# Variants of a helical minibinder against CutA

A tryptophan on a β-strand marked one end of the binding site on CutA, a bacterial cation tolerance protein. From there the site ran across a loop to a helix bearing both glutamates and nonpolar side chains.

Target sequence: MDLLAVFTTVANQGQADALARAAVEQRLAACVQTEAVRSTYRWHDEVTCEPEVRLMFKTSRARYPALEVLLLEQHPYELPAVFALPVVGATPEYLAWLRESLSA

Starting 94-residue minibinder: DEVTPADLAEAERIVPRIRELHARWMATGSEVGFRRAAGVTSPEQVAGQIVRRLRRRLERYERAEDYDEEAVRYIQRRLHLNEIALRLLRERAQ

Predicted structure:
């Protein structure tokens, strides 16, 4: 199993909770962590800094296409940032739990 | 390309989700207007964006050197269902 950490950002905790619940209930992520962040970016020729909530989904390469589709179907932003990082190592017990959580 | 009764039933469950997503986009206040979907003012347009995004993803996975048949079939299924949901939304907007 190739473990991935998948990231996206939403405007508030309510939006984050909705995506996280959907992903875990459908076994597309074993765990979703959220954190308050401040994002600085350029949009329509303005630079702004404002609060957001970042989600990190723990999932597998096998489940990633379905997780990506959930995000494409349900993300509250028209132009969401969605990207993944490979997890190069994890404890065997954690990996076993992740596999079980992603299994139907 | 054929629409089965099961496909239609599943697409009917997608329709209210798209309406709720549209409501969330429309509930964004004027202070976050630059984050709103440009030109997206109806559930049909939300569904259209989802379909377009799924098509682009399907094309990418179909042409990938490390072709993943299971991912392709999954995306094809989701695209098919969302296309039916888009048609239902368009018909009901008349």
């Amino acid at each position: 199993m190739d473990l991935l950490a998948v990231f996206t950002t939403v405007a508030n905790q309510g939006q984050a909770d909705a995506l996280a619940r959907a992903a875990v209930e459908q076994r597309l992520a074993a765990c979703v962590q959220t954190e308050a962040v401040r994002s600085t970016y350029r949009w329509h020729d303005e630079v702004t800094c404002e609060p957001e909530v970042r989600l990190m989904f723990k999932t597998s390469r096998a489940r990633y296409p379905a997780l990506e589709v959930l995000l494409l179907e349900q993300h509250p932003y028209e132009l969401p940032a969605v990207f993944a990082l490979p997890v190069v190592g994890a404890t065997p017990e954690y990996l076993a739990w992740l596999r079980e959580s992603l299994s139907a | 390309d054929e629409v089965t009764p099961a496909d239609l039933a599943e697409a009917e469950r997608i329709v209210p989700r798209i309406r709720e997503l549209h409501a969330r986009w429309m509930a964004t206040g004027s202070e976050v207007g630059f984050r709103r979907a440009a030109g997206v003012t109806s559930p049909e347009q939300v569904a259209g964006q989802i379909v377009r995004r799924l098509r682009r993803r399907l094309e990418r996975y179909e042409r990938a050197e490390d072709y993943d048949e299971e991912a392709v079939r999954y995306i094809q299924r989701r695209l098919h269902l969302n296309e039916i949901a888009l048609r239902l939304l368009r018909e009901r907007a008349q």

All structures and binding changes described here were computational predictions, not experimental observations. Each mutant was made from the current lead and compared with it. Residues belong to the binder unless assigned to CutA, the target.

## Mutant 1

Arginine in place of Phe34, with histidine in place of Tyr74, was predicted to be neutral. On helix 2, Phe34 had rested against target Tyr41 and Trp43, whereas arginine found no lasting partner. On helix 4, histidine preserved the packing against target Ala66 and Val69. New contacts from Val32, Arg35 and Arg36 may have offset the losses. The starting design remained the current lead.

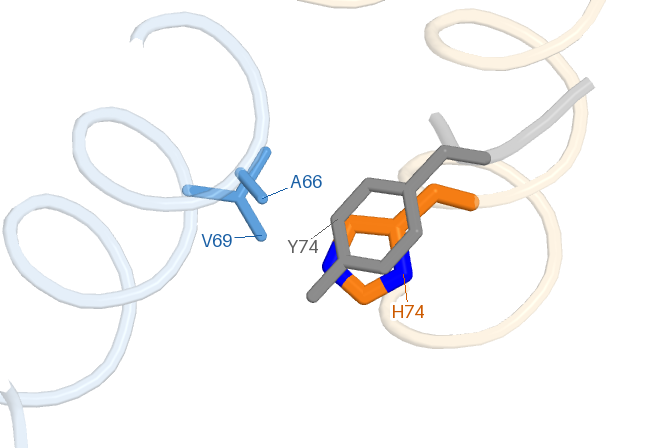
Histidine in place of Tyr74 beside target Ala66 and Val69, with the old side chain gray, the new one orange and target residues blue. The close-ups each come from a single predicted structure, whose polar contacts are dashed; a bond that most other predictions lack is treated as absent in the text.

## Mutant 2

With isoleucine in place of Leu21 and glutamine in place of Leu54, predicted binding was weaker. Position 21, on helix 1, lost its packing against target Gln74. Gln54, on helix 3, still met target Val69 and added a hydrogen bond to target Glu73, but the binder shifted and Arg35 lost polar contacts. Either mutation could have been responsible.

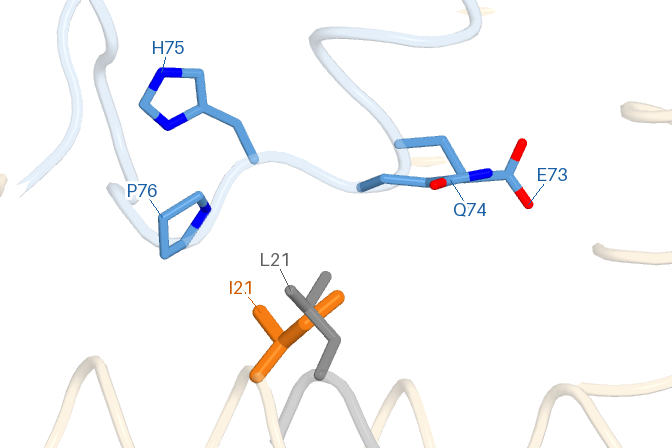
Isoleucine in place of Leu21, near target Glu73, Gln74, His75 and Pro76.

## Mutant 3

Glutamine in place of Arg17, plus arginine in place of Tyr61, was computed to be highly unfavorable. Arg17 on helix 1 had touched target Gln74, and Tyr61 on helix 3 had covered target Pro65. Aromatic rings pack well against proline, but no reliable complex emerged to show the cause.

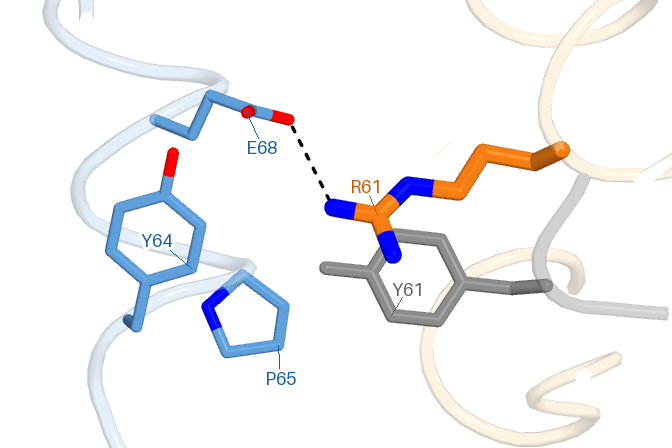
Arginine in place of Tyr61, with target Tyr64, Pro65 and Glu68.

## Mutant 4

With leucine in place of Arg57, predicted affinity rose sharply. Leucine kept this helix 3 position packed against target Glu68 and Leu72, while Arg60 took over the salt bridge to that glutamate. A compact nonpolar side chain probably suited the target's leucine better, with the charge pairing preserved a helical turn away. This mutant became the current lead.

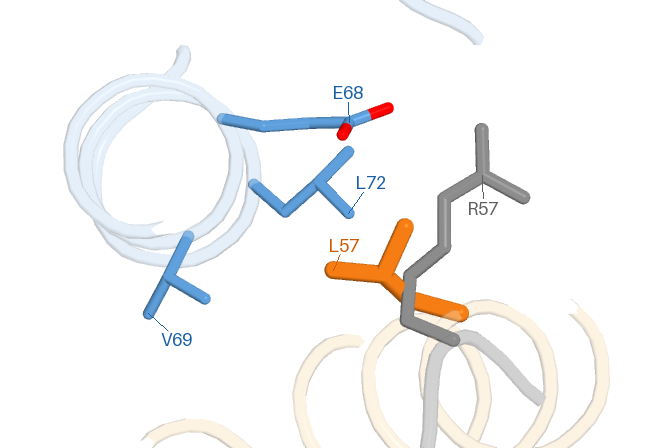
Leucine in place of Arg57, beside target Glu68, Val69 and Leu72.

## Mutant 5

Alanine in place of Gly33 left predicted binding essentially unchanged. The helix 2 glycine had made no persistent contact, and the added methyl group only grazed target Trp43 and Glu50, apparently burying too little to matter. It was not kept.

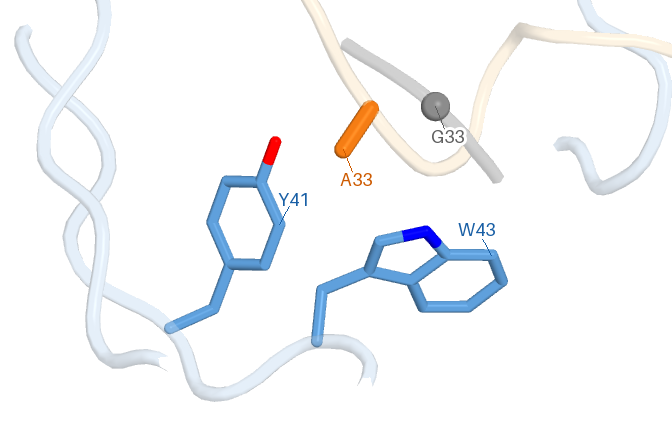
Alanine in place of Gly33, near target Tyr41 and Trp43.

## Mutant 6

The mutant with tyrosine in place of Leu54 was expected to be a much weaker binder. Leucine had sat against target Val69; with tyrosine, the binder could not be placed reliably. The ring may have been too bulky to fit between the helices, though no contacts were available to confirm this.

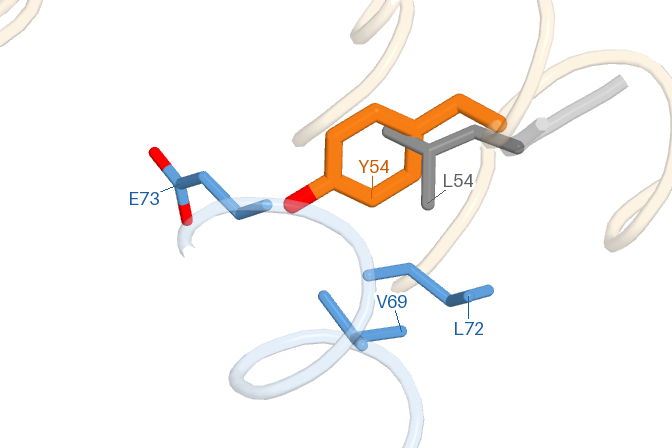
Tyrosine in place of Leu54, with target Val69, Leu72 and Glu73.

## Mutant 7

Methionine in place of Arg35, combined with phenylalanine in place of Leu57, was predicted to be deleterious. Methionine gave up hydrogen bonds to target Tyr41 and Tyr77 and a salt bridge to target Glu52. Phenylalanine extended its packing to target Pro65 and Val69, while Tyr61 lost its hydrogen bond to target Glu68. Lost polar contacts and crowding were both plausible causes.

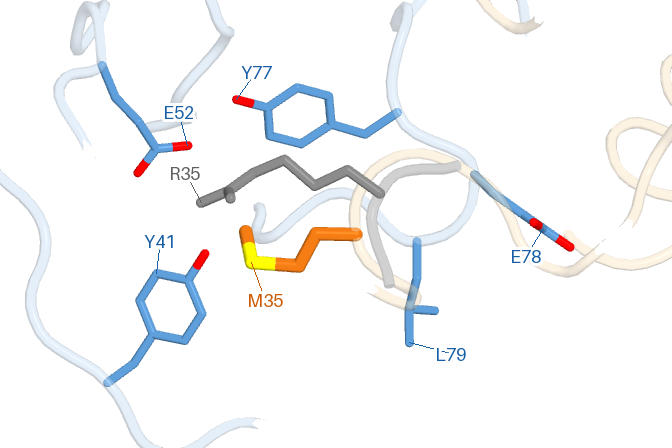
Methionine in place of Arg35, among target Tyr41, Glu52, Tyr77, Glu78 and Leu79.

## Mutant 8

With leucine in place of Arg78, predicted affinity fell steeply. Packing against target Val69 survived, but the salt bridge to target Glu73 disappeared, as did Asn82's hydrogen bond to the same glutamate. Helix 4 probably left that carboxylate at the interface without adequate polar partners.

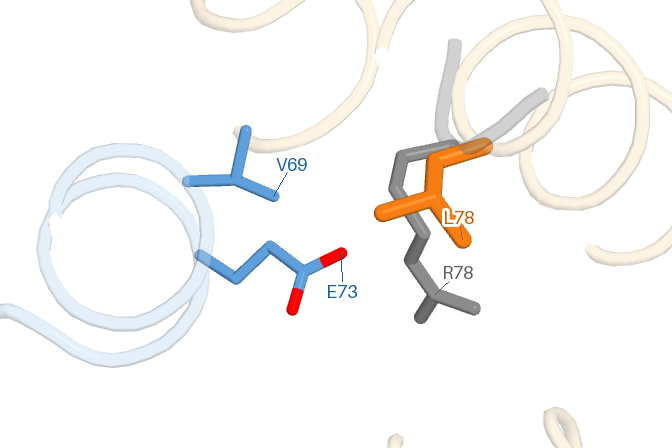
Leucine in place of Arg78, beside target Val69 and Glu73.

## Mutant 9

Asparagine in place of Arg35 was computed to be neutral. It still touched target Tyr77, but lacked arginine's hydrogen bonds and its salt bridge to target Glu52. Those bonds therefore seemed dispensable, which cast suspicion on Phe57 in mutant 7 without clearing methionine. Arg35 was retained.

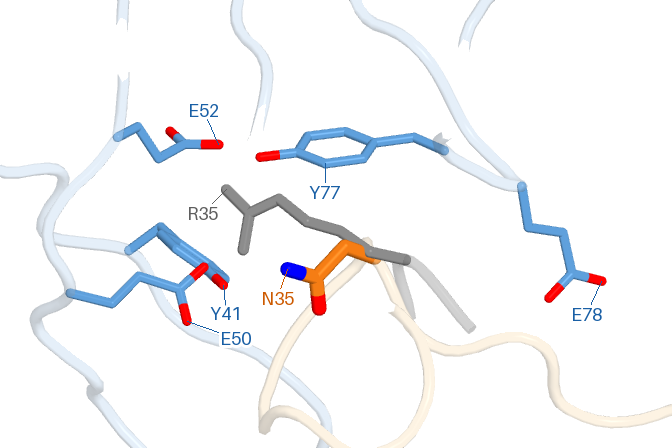
Asparagine in place of Arg35, near target Tyr41, Glu50, Glu52, Tyr77 and Glu78.

## Mutant 10

Lysine in place of Arg53 was predicted to be beneficial. From helix 3, arginine had hydrogen-bonded to the backbone of target Leu72, Tyr77 and Glu78; lysine bonded to that of target Leu72, His75 and Tyr77. Its compact ammonium group may have fitted better among the carbonyls where CutA's helix turned into a loop. Arg52 also gained a salt bridge to target Glu78, and the mutant became the current lead.

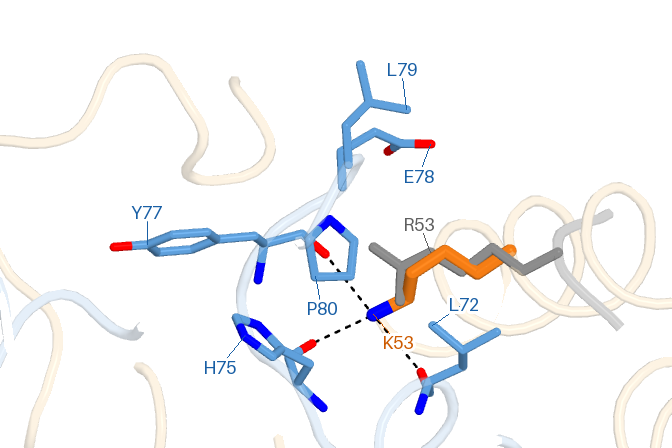
Lysine in place of Arg53, with target Leu72, His75 and Tyr77 through Pro80.

## Mutant 11

With lysine in place of Leu21, predicted binding was weaker. Packing against target Gln74 gave way to hydrogen bonds with the backbone of target Leu72 and His75. The binder shifted, and Arg24, Trp25 and Ile50 lost packing contacts. The new lysine may have competed for carbonyls that Lys53 already served.

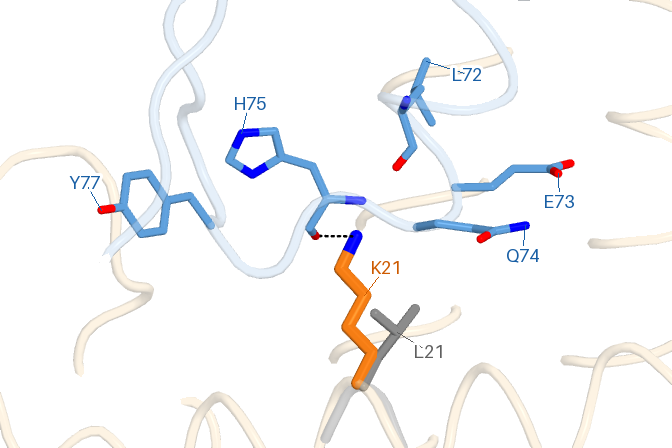
Lysine in place of Leu21 near target Leu72 through His75 and Tyr77, with the old binder superimposed on the new pose.

## Mutant 12

Methionine in place of Lys53 was computed to be unfavorable. It still lay against target Leu72 and Pro80 but could not donate hydrogen bonds to the target backbone. Because the side chains are similar in length, the result suggested that lysine's charged tip mattered.

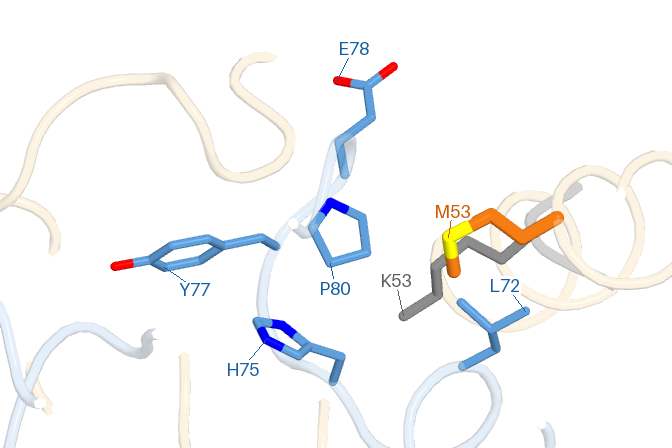
Methionine in place of Lys53, beside target Leu72, His75, Tyr77, Glu78 and Pro80.

## Mutant 13

With proline in place of Arg36, predicted affinity held about level. This helix 2 arginine had only brushed target Tyr77, and proline settled against target Trp43 instead. There was apparently little to lose here in the current lead, which stayed unchanged.

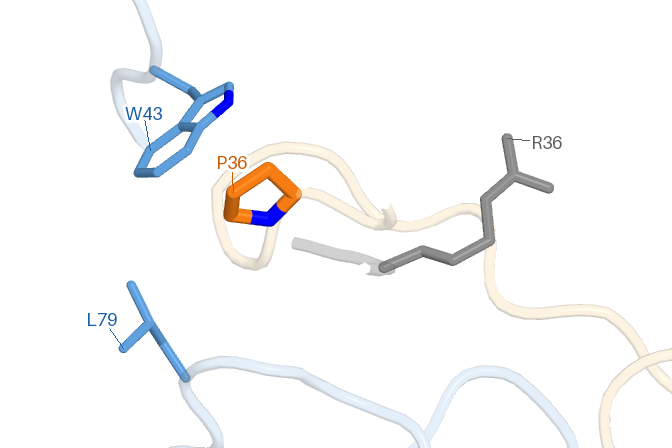
Proline in place of Arg36 near target Trp43 and Leu79, with the old binder overlaid on the new pose.

## Mutant 14

Carrying histidine in place of Tyr74 and glycine in place of Arg78, this mutant was expected to be a weaker binder. Histidine again maintained contact with target Ala66 and Val69, whereas glycine lost both the packing against target Val69 and the salt bridge to target Glu73. Given mutants 1 and 8, glycine, which also tends to destabilize helices, was the likelier cause.

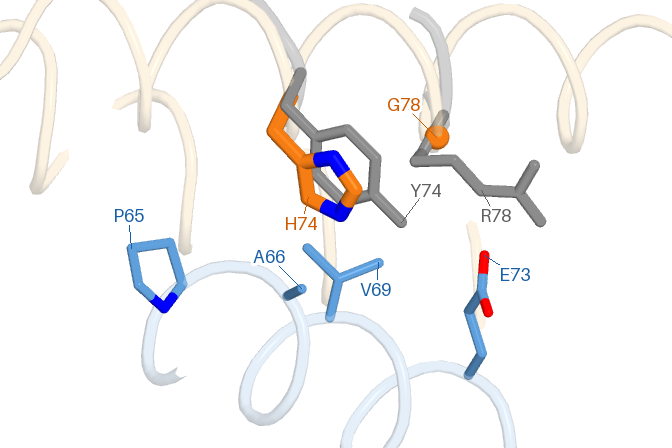
Histidine in place of Tyr74 and glycine in place of Arg78, with target Pro65, Ala66, Val69 and Glu73.

## Mutant 15

Tyrosine in place of Arg60 was predicted to be neutral. The salt bridge from helix 3 to target Glu68 vanished, and tyrosine made no consistent contact in return. Pairing that glutamate thus seemed less important than pairing target Glu73. The mutation was not carried forward.

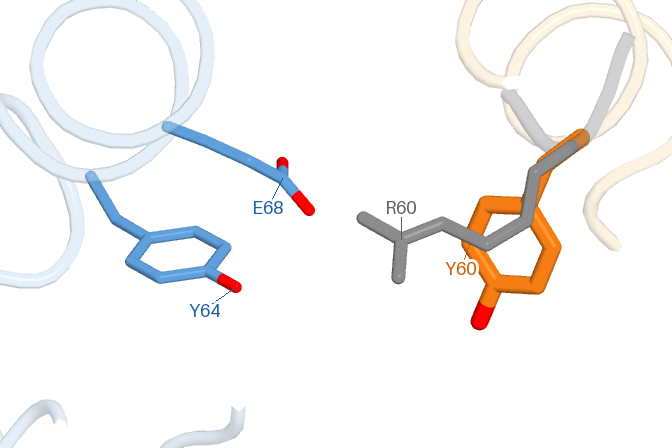
Tyrosine in place of Arg60, near target Tyr64 and Glu68.

## Mutant 16

With lysine in place of Leu21 and tyrosine in place of Arg36, predicted affinity fell. Lysine again left target Gln74 and bonded to the backbone of target His75. Tyrosine, replacing a scarcely engaged arginine, hydrogen-bonded to target Gln15 and lay against target Pro76 and Tyr77. Lys21 alone had been unfavorable, so it could have explained the decline despite these gains.

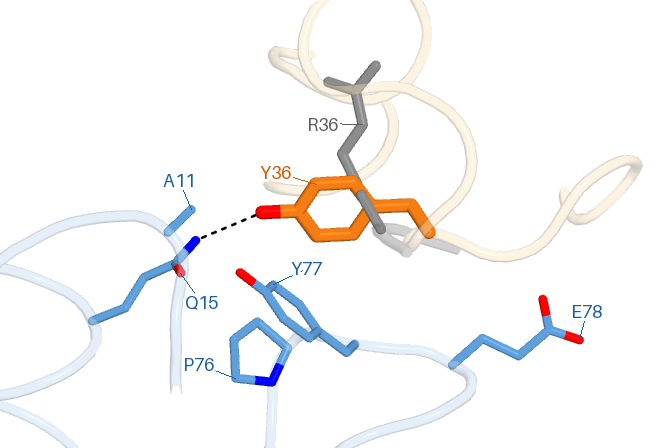
Tyrosine in place of Arg36, among target Ala11, Gln15, Pro76, Tyr77 and Glu78.

## Mutant 17

Isoleucine in place of Trp25, together with glycine in place of Ala38, was computed to be favorable. On helix 1, isoleucine kept contact with target Pro76 but released target His75. Leu21 now reached both, and Arg24 met target Gln15. Gly38, in a loop, just skimmed target Glu78, where alanine had made no steady contact. Less bulk may have let helix 1 settle, or glycine may have freed the loop. Both mutations entered the current lead.

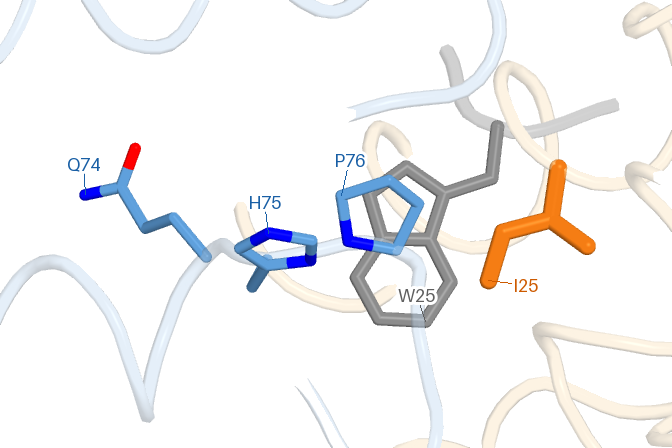
Isoleucine in place of Trp25, beside target Gln74, His75 and Pro76.

## Mutant 18

Tyrosine in place of Gly38, with isoleucine in place of Arg60, was predicted to be strongly deleterious. Tyrosine, like glycine, hardly reached target Glu78, and isoleucine abandoned the salt bridge to target Glu68. Leu21, Arg36 and Lys53 also lost some packing. Since mutant 15 had tolerated losing that bridge, a disturbed loop seemed plausible, although neither mutation was tested alone.

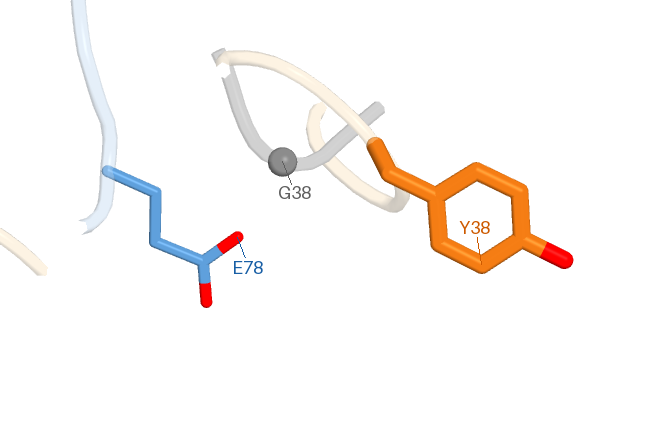
Tyrosine in place of Gly38, near target Glu78.

## Mutant 19

With asparagine in place of Arg36, predicted binding was weaker. In the current lead, Arg36 formed a salt bridge with target Glu52, hydrogen-bonded to target Tyr41, lay against target Trp43 and Tyr77, and paired its backbone with that of target Glu78. Short, uncharged asparagine only brushed the target loop. Arginine's larger role probably explained the contrast with mutant 13.

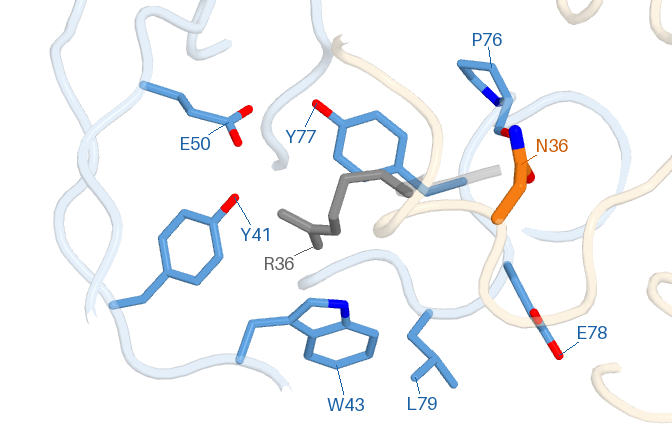
Asparagine in place of Arg36, with target Tyr41, Trp43, Glu50 and Pro76 through Leu79.

## The best design and what the predictions favored

Mutant 17 was the best overall, carrying Ile25, Gly38, Lys53 and Leu57. Its interface was modelled with confidence, and it was expected to be a much stronger binder than the starting design.

Final sequence: DEVTPADLAEAERIVPRIRELHARIMATGSEVGFRRAGGVTSPEQVAGQIVRKLRRLLERYERAEDYDEEAVRYIQRRLHLNEIALRLLRERAQ

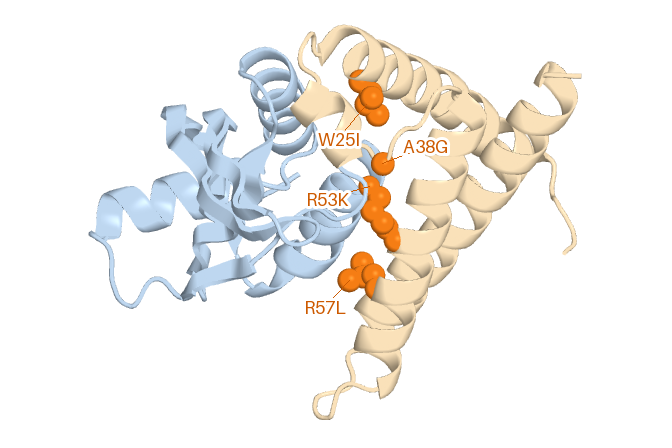
The whole final complex, with the target pale blue, the binder pale orange and side chains that differ from the start as orange spheres.

Along CutA's helix, the predictions favored leucines at binder positions 54 and 57, covering target Val69 and Leu72, and arginine at 78, pairing with target Glu73 alongside Asn82. At the adjoining target loop, they favored lysine at 53 for the backbone carbonyls and leucine at 21 for packing. Ile25 and Gly38 were supported only as a pair; with them present, arginine was preferred to asparagine at 36, between target Glu52 and the nearby aromatic rings.

Binder positions 33, 34, 35, 60 and 74 each tolerated at least one change. The predictions argued against tyrosine at 54, lysine at 21 and removing the charge at 53 or 78, and they gave no reliable reward for extra contacts gained at the expense of existing packing.